# Substitutions in a minibinder against a head-tail adaptor protein

The target is the head-tail adaptor protein from Actinomycetes.

Target sequence: MDSLVVLRPRMTVDRYSSVEKPDWTLPPERITVPFLVSVQPLSSSEDGPERPAVTTTWRLLTPPGRDLDLRSVDRVEVNGEMTMSVVGDVARYRAGAPGRVHHVRAALERVAG

Starting binder sequence: SLLKEFAKLLVEAFKNHPKLKKKFLEILKNADEKDKDDIFYKLSTMIFKVASQKEAFKLSEMLLDLLESGKVTFSDIYEAIESQ

Every structure and binding effect described here is computed rather than measured.

## p.Tyr41His, p.Ser44Leu, p.Phe48Ile and p.Leu64Asp

Binder Tyr41, Ser44 and Phe48 sit in helix 3 and Leu64 in helix 4. Their contacts are unknown, as the starting design cannot be placed reliably. Would this mutant hurt the binder's grip on the target?

Result: Yes, it is predicted to weaken binding. Its placement is also uncertain, so contacts offer no explanation. The starting design remains the incumbent, the best so far.

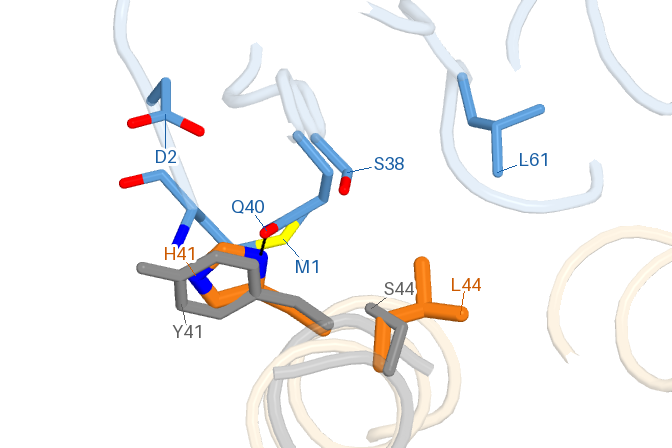
Binder p.Tyr41His and p.Ser44Leu near target Met1, Ser38 and Leu61, with the old binder laid onto the new pose (old side chains gray, new orange, target blue). Here and below, any dashes link polar atoms that lie close in one sampled model; some don't hold up in repeat predictions, and the text doesn't count them.

## p.Asp37Asn and p.Asp65Glu

The binder loses a charge in helix 3 and lengthens an acid in helix 4, at positions without established partners. Does this compromise recognition of the target?

Result: Yes, predicted recognition suffers, with no dependable structure to show why. Both substitutions are dropped.

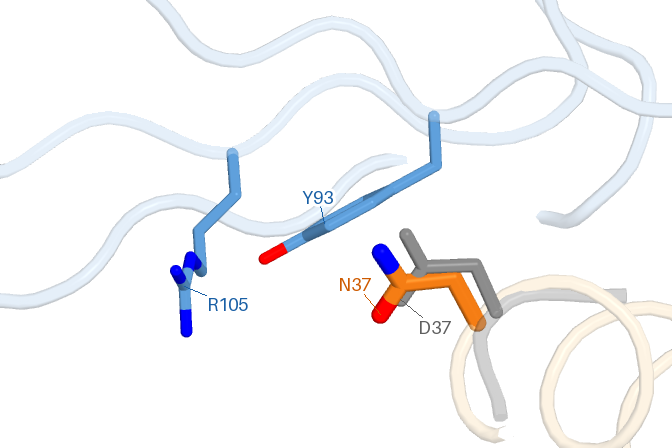
Binder p.Asp37Asn with target Tyr93 and Arg105.

## p.Glu61Trp

Binder Glu61, in helix 4 and without known contacts, becomes a large aromatic residue. Would this mutant bind better or worse than the incumbent?

Result: Far better, by prediction, and it becomes the incumbent. Binder Trp61 hydrogen-bonds to target Ser38 and lies against that residue and target Gln40, Arg59, Leu60, Leu61 and Arg105. Tryptophan probably suits these strands because it combines a broad nonpolar face with a hydrogen-bond donor, neither of which glutamate offers.

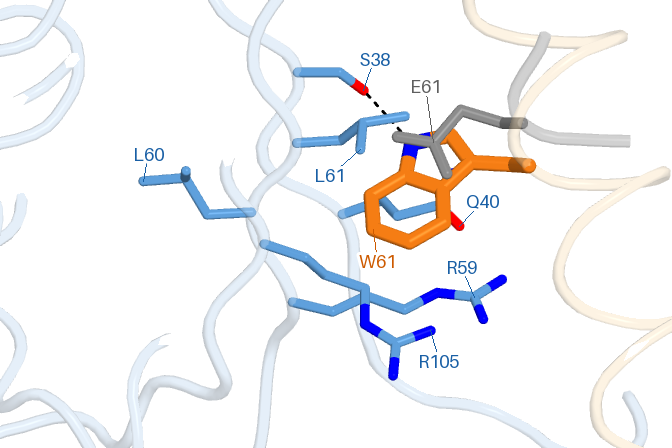
Binder p.Glu61Trp with target Ser38, Gln40, Arg59 and Leu61.

## p.Ser44Tyr and p.Phe57Arg

Binder Ser44 hydrogen-bonds to target His103, while binder Phe57, in helix 4, nestles among target Met1, Val37, Ser38, Leu61, Thr62 and Pro63. For binding, is this mutant an upgrade or a downgrade?

Result: A large predicted downgrade, leaving no reliable bound position. Arginine may be costly in this largely nonpolar patch, or tyrosine may crowd the interface.

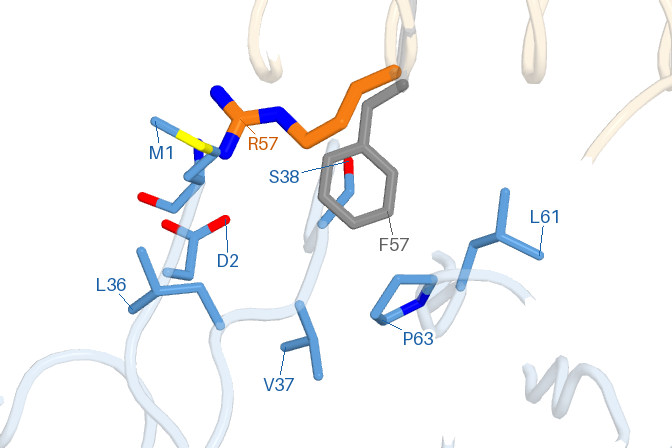
Binder p.Phe57Arg, laid onto the earlier pose, near target Val37, Leu61 and Pro63.

## p.Lys21Tyr, p.Ile39Val, p.Lys54Glu and p.Trp61Phe

Binder Lys21 (helix 2) and Ile39 (helix 3) lack lasting target contacts, Lys54 (helix 4) grazes target Met1, and binder Trp61 covers the strands. Would these substitutions hurt the binder's grip?

Result: Yes, modelled binding weakens sharply and the placement becomes doubtful. Phenylalanine is smaller than tryptophan and its ring lacks a hydrogen-bond donor, a plausible cause that this mutant does not isolate.

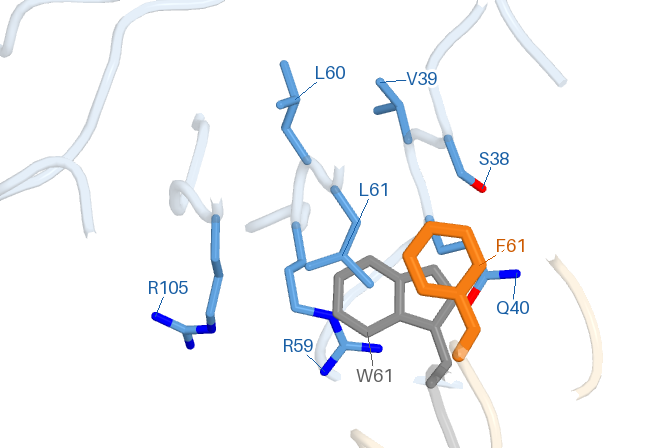
Binder p.Trp61Phe with target Ser38, Gln40, Arg59 and Leu61.

## p.Asn16Asp, p.Asp38Glu, p.Tyr41Leu and p.Ser44Met

Binder Asn16, in a loop, has no regular partner, and Asp38, in helix 3, brushes target Arg94 to Gly96. Binder Tyr41 rests on target Pro64, Ala95, His102 and His103, the last also bonded to binder Ser44. Does this mutant compromise recognition?

Result: No, predicted recognition improves greatly, and all four substitutions carry forward. Binder Leu41 meets target Tyr93, Arg94, Ala95, Val101 and His103, while binder Met44 covers target Pro64 and His103. Binder Asp37 gains a salt bridge to target Arg105. Since binder Asp16 and Glu38 make no lasting contact, better nonpolar fit at 41 and 44 seems the likeliest reason, though no substitution can be credited alone.

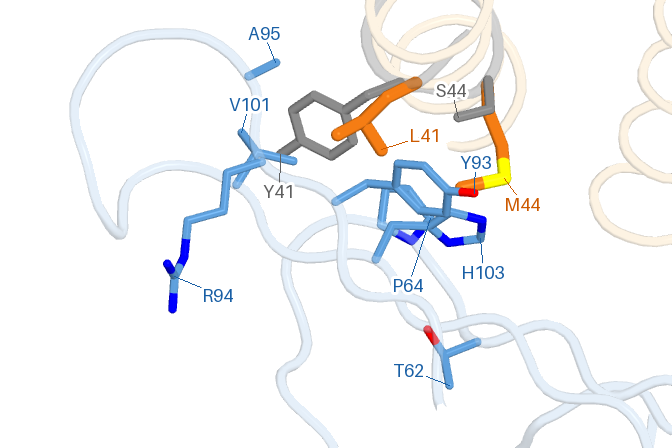
Binder p.Tyr41Leu and p.Ser44Met with target Pro64, Tyr93, Ala95 and His103.

## p.Met44Trp and p.Gln53Arg

Binder Met44 lies on target Pro64 and His103, and binder Gln53, in helix 4, touches target Met1. Would this mutant bind better or worse than the incumbent?

Result: Much worse, as computed. Binder Trp44 adds contacts with target Leu61 and Pro63, and binder Arg53 still reaches target Met1. However, binder Asp37 and Leu41 lose target Tyr93, and the Asp37 salt bridge breaks. The bulky ring may displace helix 3, so touching more residues need not mean fitting better.

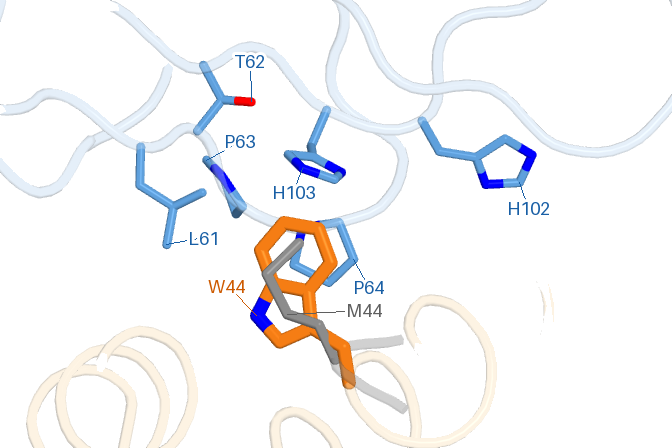
Binder p.Met44Trp with target Leu61, Pro63, Pro64 and His103.

## p.Leu41Ile, p.Phe57Met, p.Ser60Asp and p.Glu68Asp

Binder Leu41 sits by target Ala95, and binder Phe57 by target Val37 and Pro63. In helix 4, Ser60 skims target Leu61 and binder Glu68 forms a salt bridge with target Arg105. Is this mutant an upgrade or a downgrade?

Result: A steep downgrade in predicted binding, with no trustworthy complex. The lost ring, the shortened acid or a new charge beside a leucine could each contribute.

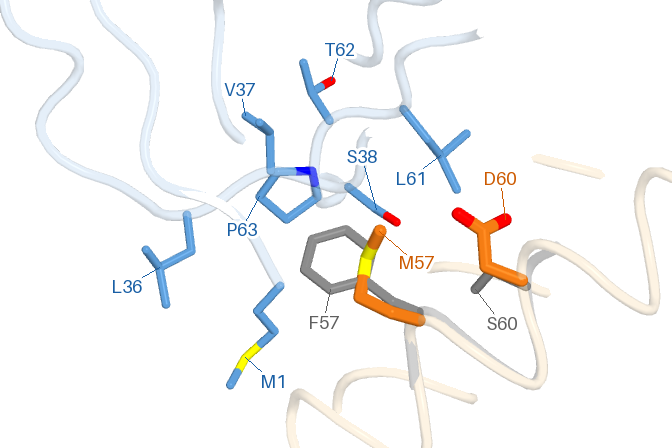
Binder p.Phe57Met and p.Ser60Asp, laid onto the earlier pose, near target Val37, Leu61 and Pro63.

## p.Leu41Met and p.Phe48Ile

Binder Leu41 contacts target Tyr93 to Ala95, Val101 and His103, and binder Phe48 covers target Pro63 and Pro64. Would these nonpolar swaps hurt the binder's grip?

Result: Yes, binding is expected to weaken greatly, and the binder's position becomes uncertain. Aromatic rings stack well on prolines, so losing Phe48 may matter, as may the more flexible side chain at 41.

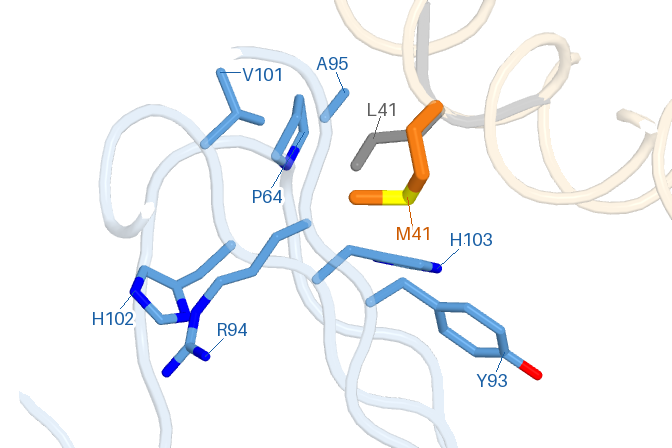
Binder p.Leu41Met, laid onto the earlier pose, near target Tyr93, Ala95 and His103.

## p.Lys19Glu

Binder Lys19, in helix 2, makes no persistent contact with the target. Does reversing its charge compromise recognition?

Result: No, predicted recognition is essentially unaffected, probably because Glu19 also stays clear of the interface. The incumbent keeps lysine.

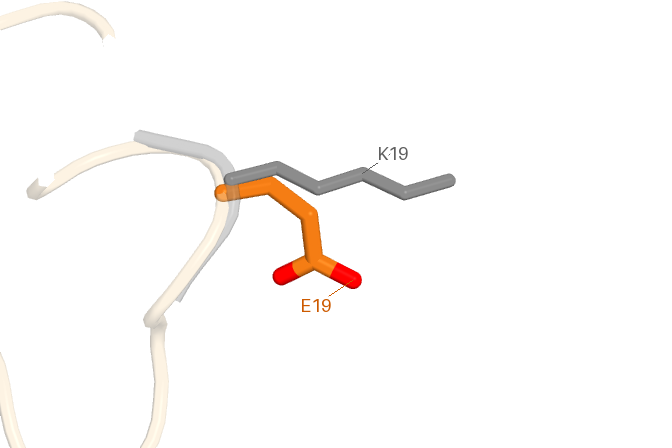
Binder p.Lys19Glu, with no target residue close enough to draw.

## p.Phe40Tyr and p.Phe48Ala

Binder Phe40, in helix 3, leans on target Leu61 and His103, and binder Phe48 on target Pro63 and Pro64. Would this mutant bind better or worse than the incumbent?

Result: Far worse in the prediction, which finds no convincing arrangement. Alanine would presumably leave the prolines uncovered, although the added hydroxyl at 40 may also be unwelcome.

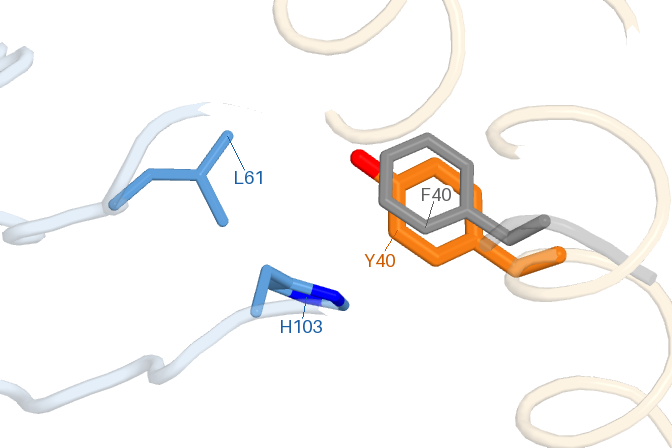
Binder p.Phe40Tyr with target Leu61 and His103.

## p.Asp37Asn

Binder Asp37 touches target Tyr93 and forms a salt bridge with target Arg105. Is its neutral counterpart, now tried alone, an upgrade or a downgrade?

Result: Neither; predicted binding moves sideways, and Asp37 stays. Binder Asn37 still touches target Tyr93 and hydrogen-bonds to target Arg105, suggesting that the charge itself adds little here.

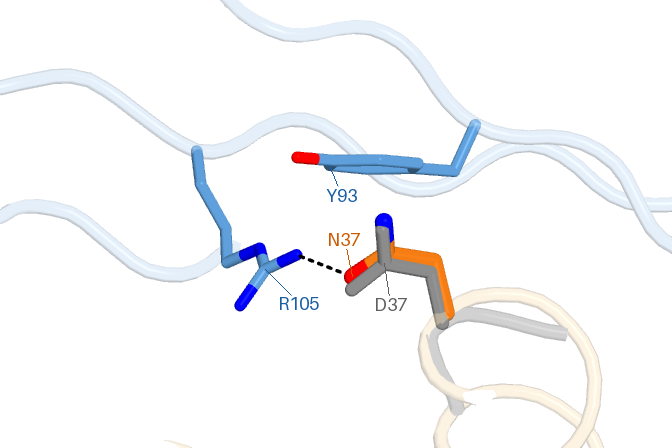
Binder p.Asp37Asn beside target Tyr93 and Arg105.

## p.Phe40His, p.Phe48Leu, p.Phe57Val and p.Leu64Phe

The three binder phenylalanines together cover a surface that includes target Leu61, Pro63 and Pro64, while binder Leu64 rests against target Arg105. Would this mutant hurt the binder's grip?

Result: Yes, computed binding falls steeply, without a credible bound position. Shrinking three interface side chains probably leaves gaps that a new ring at 64 cannot make up for.

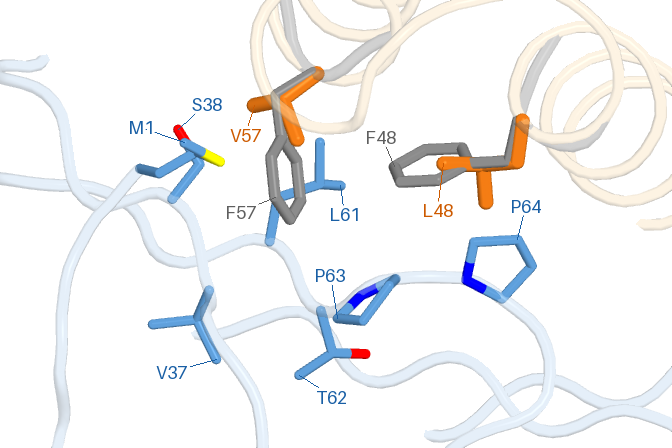
Binder p.Phe57Val and p.Phe48Leu, laid onto the earlier pose, near target Leu61, Pro63 and Pro64.

## p.Lys42Ile and p.Leu64Ile

Binder Lys42, in helix 3, has no consistent target partner, and Leu64 touches target Arg105. Does isoleucine at both positions compromise recognition?

Result: No, predicted recognition improves, making this the incumbent. Binder Ile64 reaches target Leu61 as well as Arg105. Binder Leu41 and Met44 now contact target His102, with Leu41 adding a backbone hydrogen bond to it. Binder Asp37 loses its salt bridge, and both it and Leu41 leave target Tyr93. Helix 3 may have settled into a better fit, through either substitution or both.

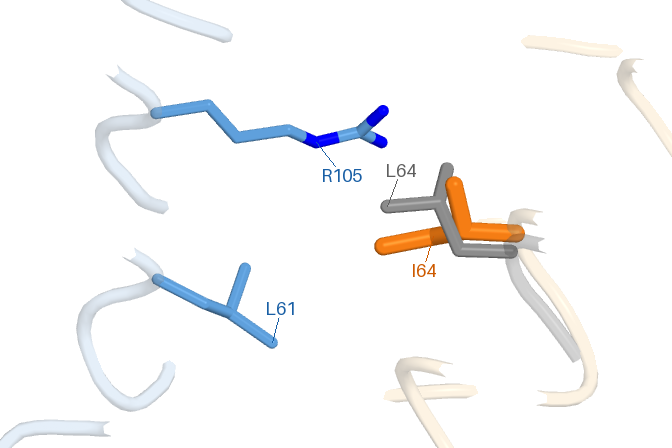
Binder p.Leu64Ile with target Leu61 and Arg105.

## p.Met44Phe, p.Thr45Asn, p.Gln53Val and p.Phe57Thr

Binder Met44 fits among target Leu61, Pro64, His102 and His103, and its neighbour Thr45 hydrogen-bonds to target His102. Binder Gln53 touches target Met1, part of the patch under binder Phe57. Would this mutant bind better or worse than the incumbent?

Result: Much worse, as modelled, and its placement is unreliable. Threonine probably underfills the space at 57, while a rigid ring at 44 may fit less readily than methionine.

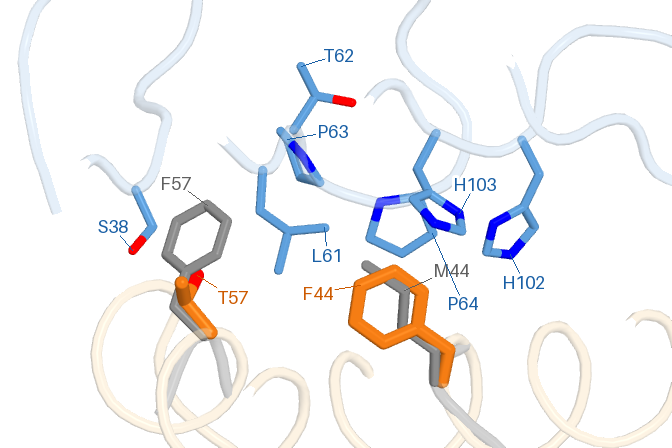
Binder p.Phe57Thr and p.Met44Phe, laid onto the earlier pose, near target Leu61, Pro63 and His103.

## p.Phe57Leu

Binder Phe57 contacts target Met1, Leu36, Val37, Ser38, Leu61, Thr62 and Pro63. For binding, is leucine an upgrade or a downgrade?

Result: A large predicted downgrade. Binder Leu57 keeps only target Met1, Ser38 and Leu61, and binder Leu41 loses target Ala95. This lone substitution suggests that being nonpolar is not enough at 57, and that the ring's size and flat shape matter.

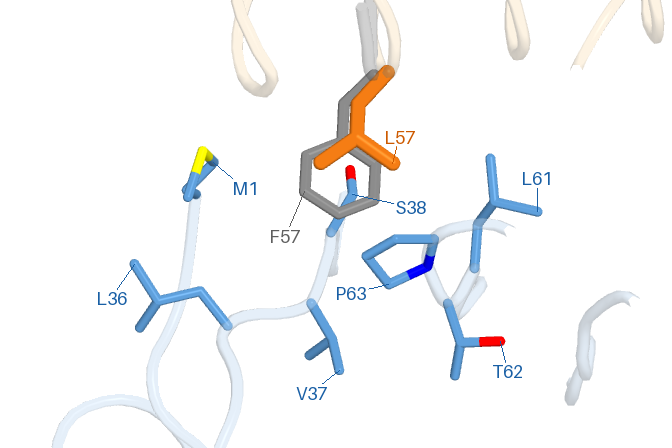
Binder p.Phe57Leu with target Met1, Leu36 to Ser38, and Leu61 to Pro63.

## p.Phe48Tyr, p.Phe57Tyr, p.Asp65Tyr and p.Glu68Thr

Binder Phe48 and Phe57 both touch target Pro63. Binder Asp65 and Glu68 form salt bridges with target Arg59 and Arg105, respectively. Would this mutant hurt the binder's grip?

Result: Yes, predicted binding is far weaker, with no dependable complex. Removing both acids rules out their salt bridges, and the new hydroxyls may be hard to bury; these effects cannot be separated.

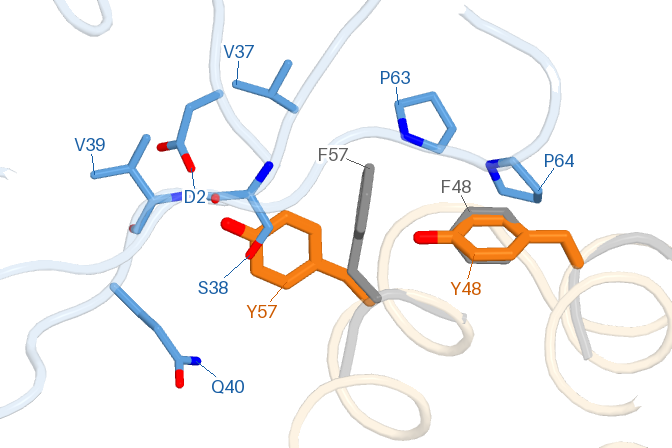
Binder p.Phe57Tyr and p.Phe48Tyr, laid onto the earlier pose, near target Val37, Pro63 and Pro64.

## p.Met44Ser, p.Thr45His, p.Phe48Leu and p.Phe57His

Binder Met44 and Thr45 engage target His102, while binder Phe48 and Phe57 flank target Pro63. Does this mutant compromise recognition?

Result: Yes, predicted recognition suffers badly, and the binder cannot be placed with confidence. Smaller or more polar side chains probably give up too much nonpolar packing, so the incumbent stands.

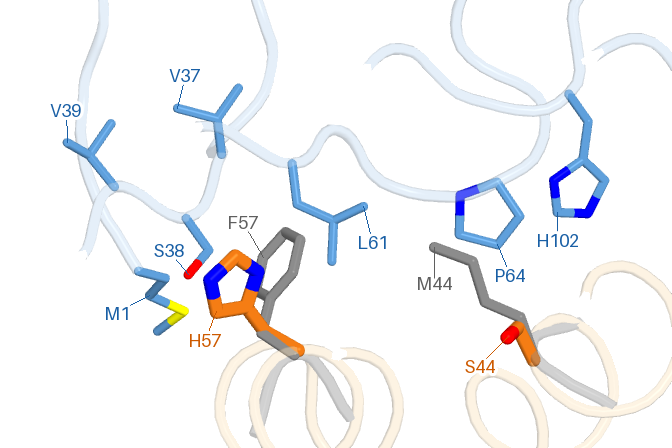
Binder p.Phe57His and p.Met44Ser, laid onto the earlier pose, near target Val37, Leu61 and Pro64.

## The resulting design

The best design overall carries p.Asn16Asp, p.Asp38Glu, p.Tyr41Leu, p.Lys42Ile, p.Ser44Met, p.Glu61Trp and p.Leu64Ile. It is predicted to bind far better than the start, through a confidently modelled interface.

Final binder sequence: SLLKEFAKLLVEAFKDHPKLKKKFLEILKNADEKDKDEIFLILMTMIFKVASQKEAFKLSWMLIDLLESGKVTFSDIYEAIESQ

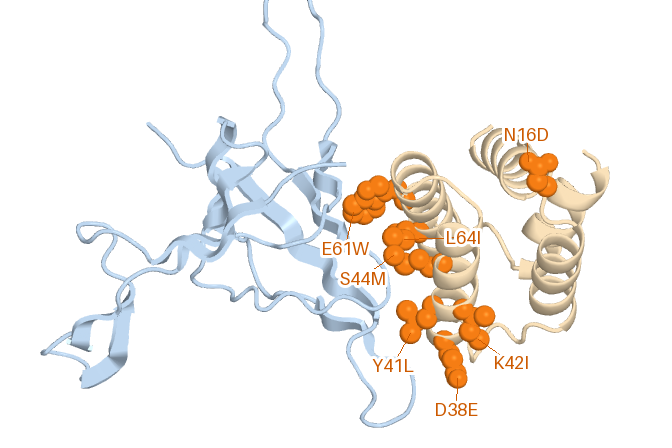
The whole final complex, with the target pale blue, the binder pale orange and side chains that differ from the start as orange spheres.

## What does this target want from a binder?

The predictions favor two aromatic anchors on binder helix 4, each supported by a single substitution. Trp61 lies across the target's strands and hydrogen-bonds to target Ser38, and binder Phe57 fills the patch around target Val37, Leu61 and Pro63. Further along, binder Ile64 meets target Leu61, and the binder acids Asp65 and Glu68 pair with target Arg59 and Arg105, although their individual worth is untested.

On helix 3, they favor aliphatic Leu41 and flexible Met44, with Thr45 hydrogen-bonding to target His102, binder Phe40 against target His103, and binder Phe48 over target Pro63 and Pro64. These preferences come from combined substitutions and are less certain.

The predictions argue against replacing binder Phe57, even with leucine. Mutants that alter Phe48, shrink Trp61 or put a ring at 44 also fare poorly, always alongside other changes. Reversing the charge at binder position 19, or removing it at 37 alone, makes little predicted difference.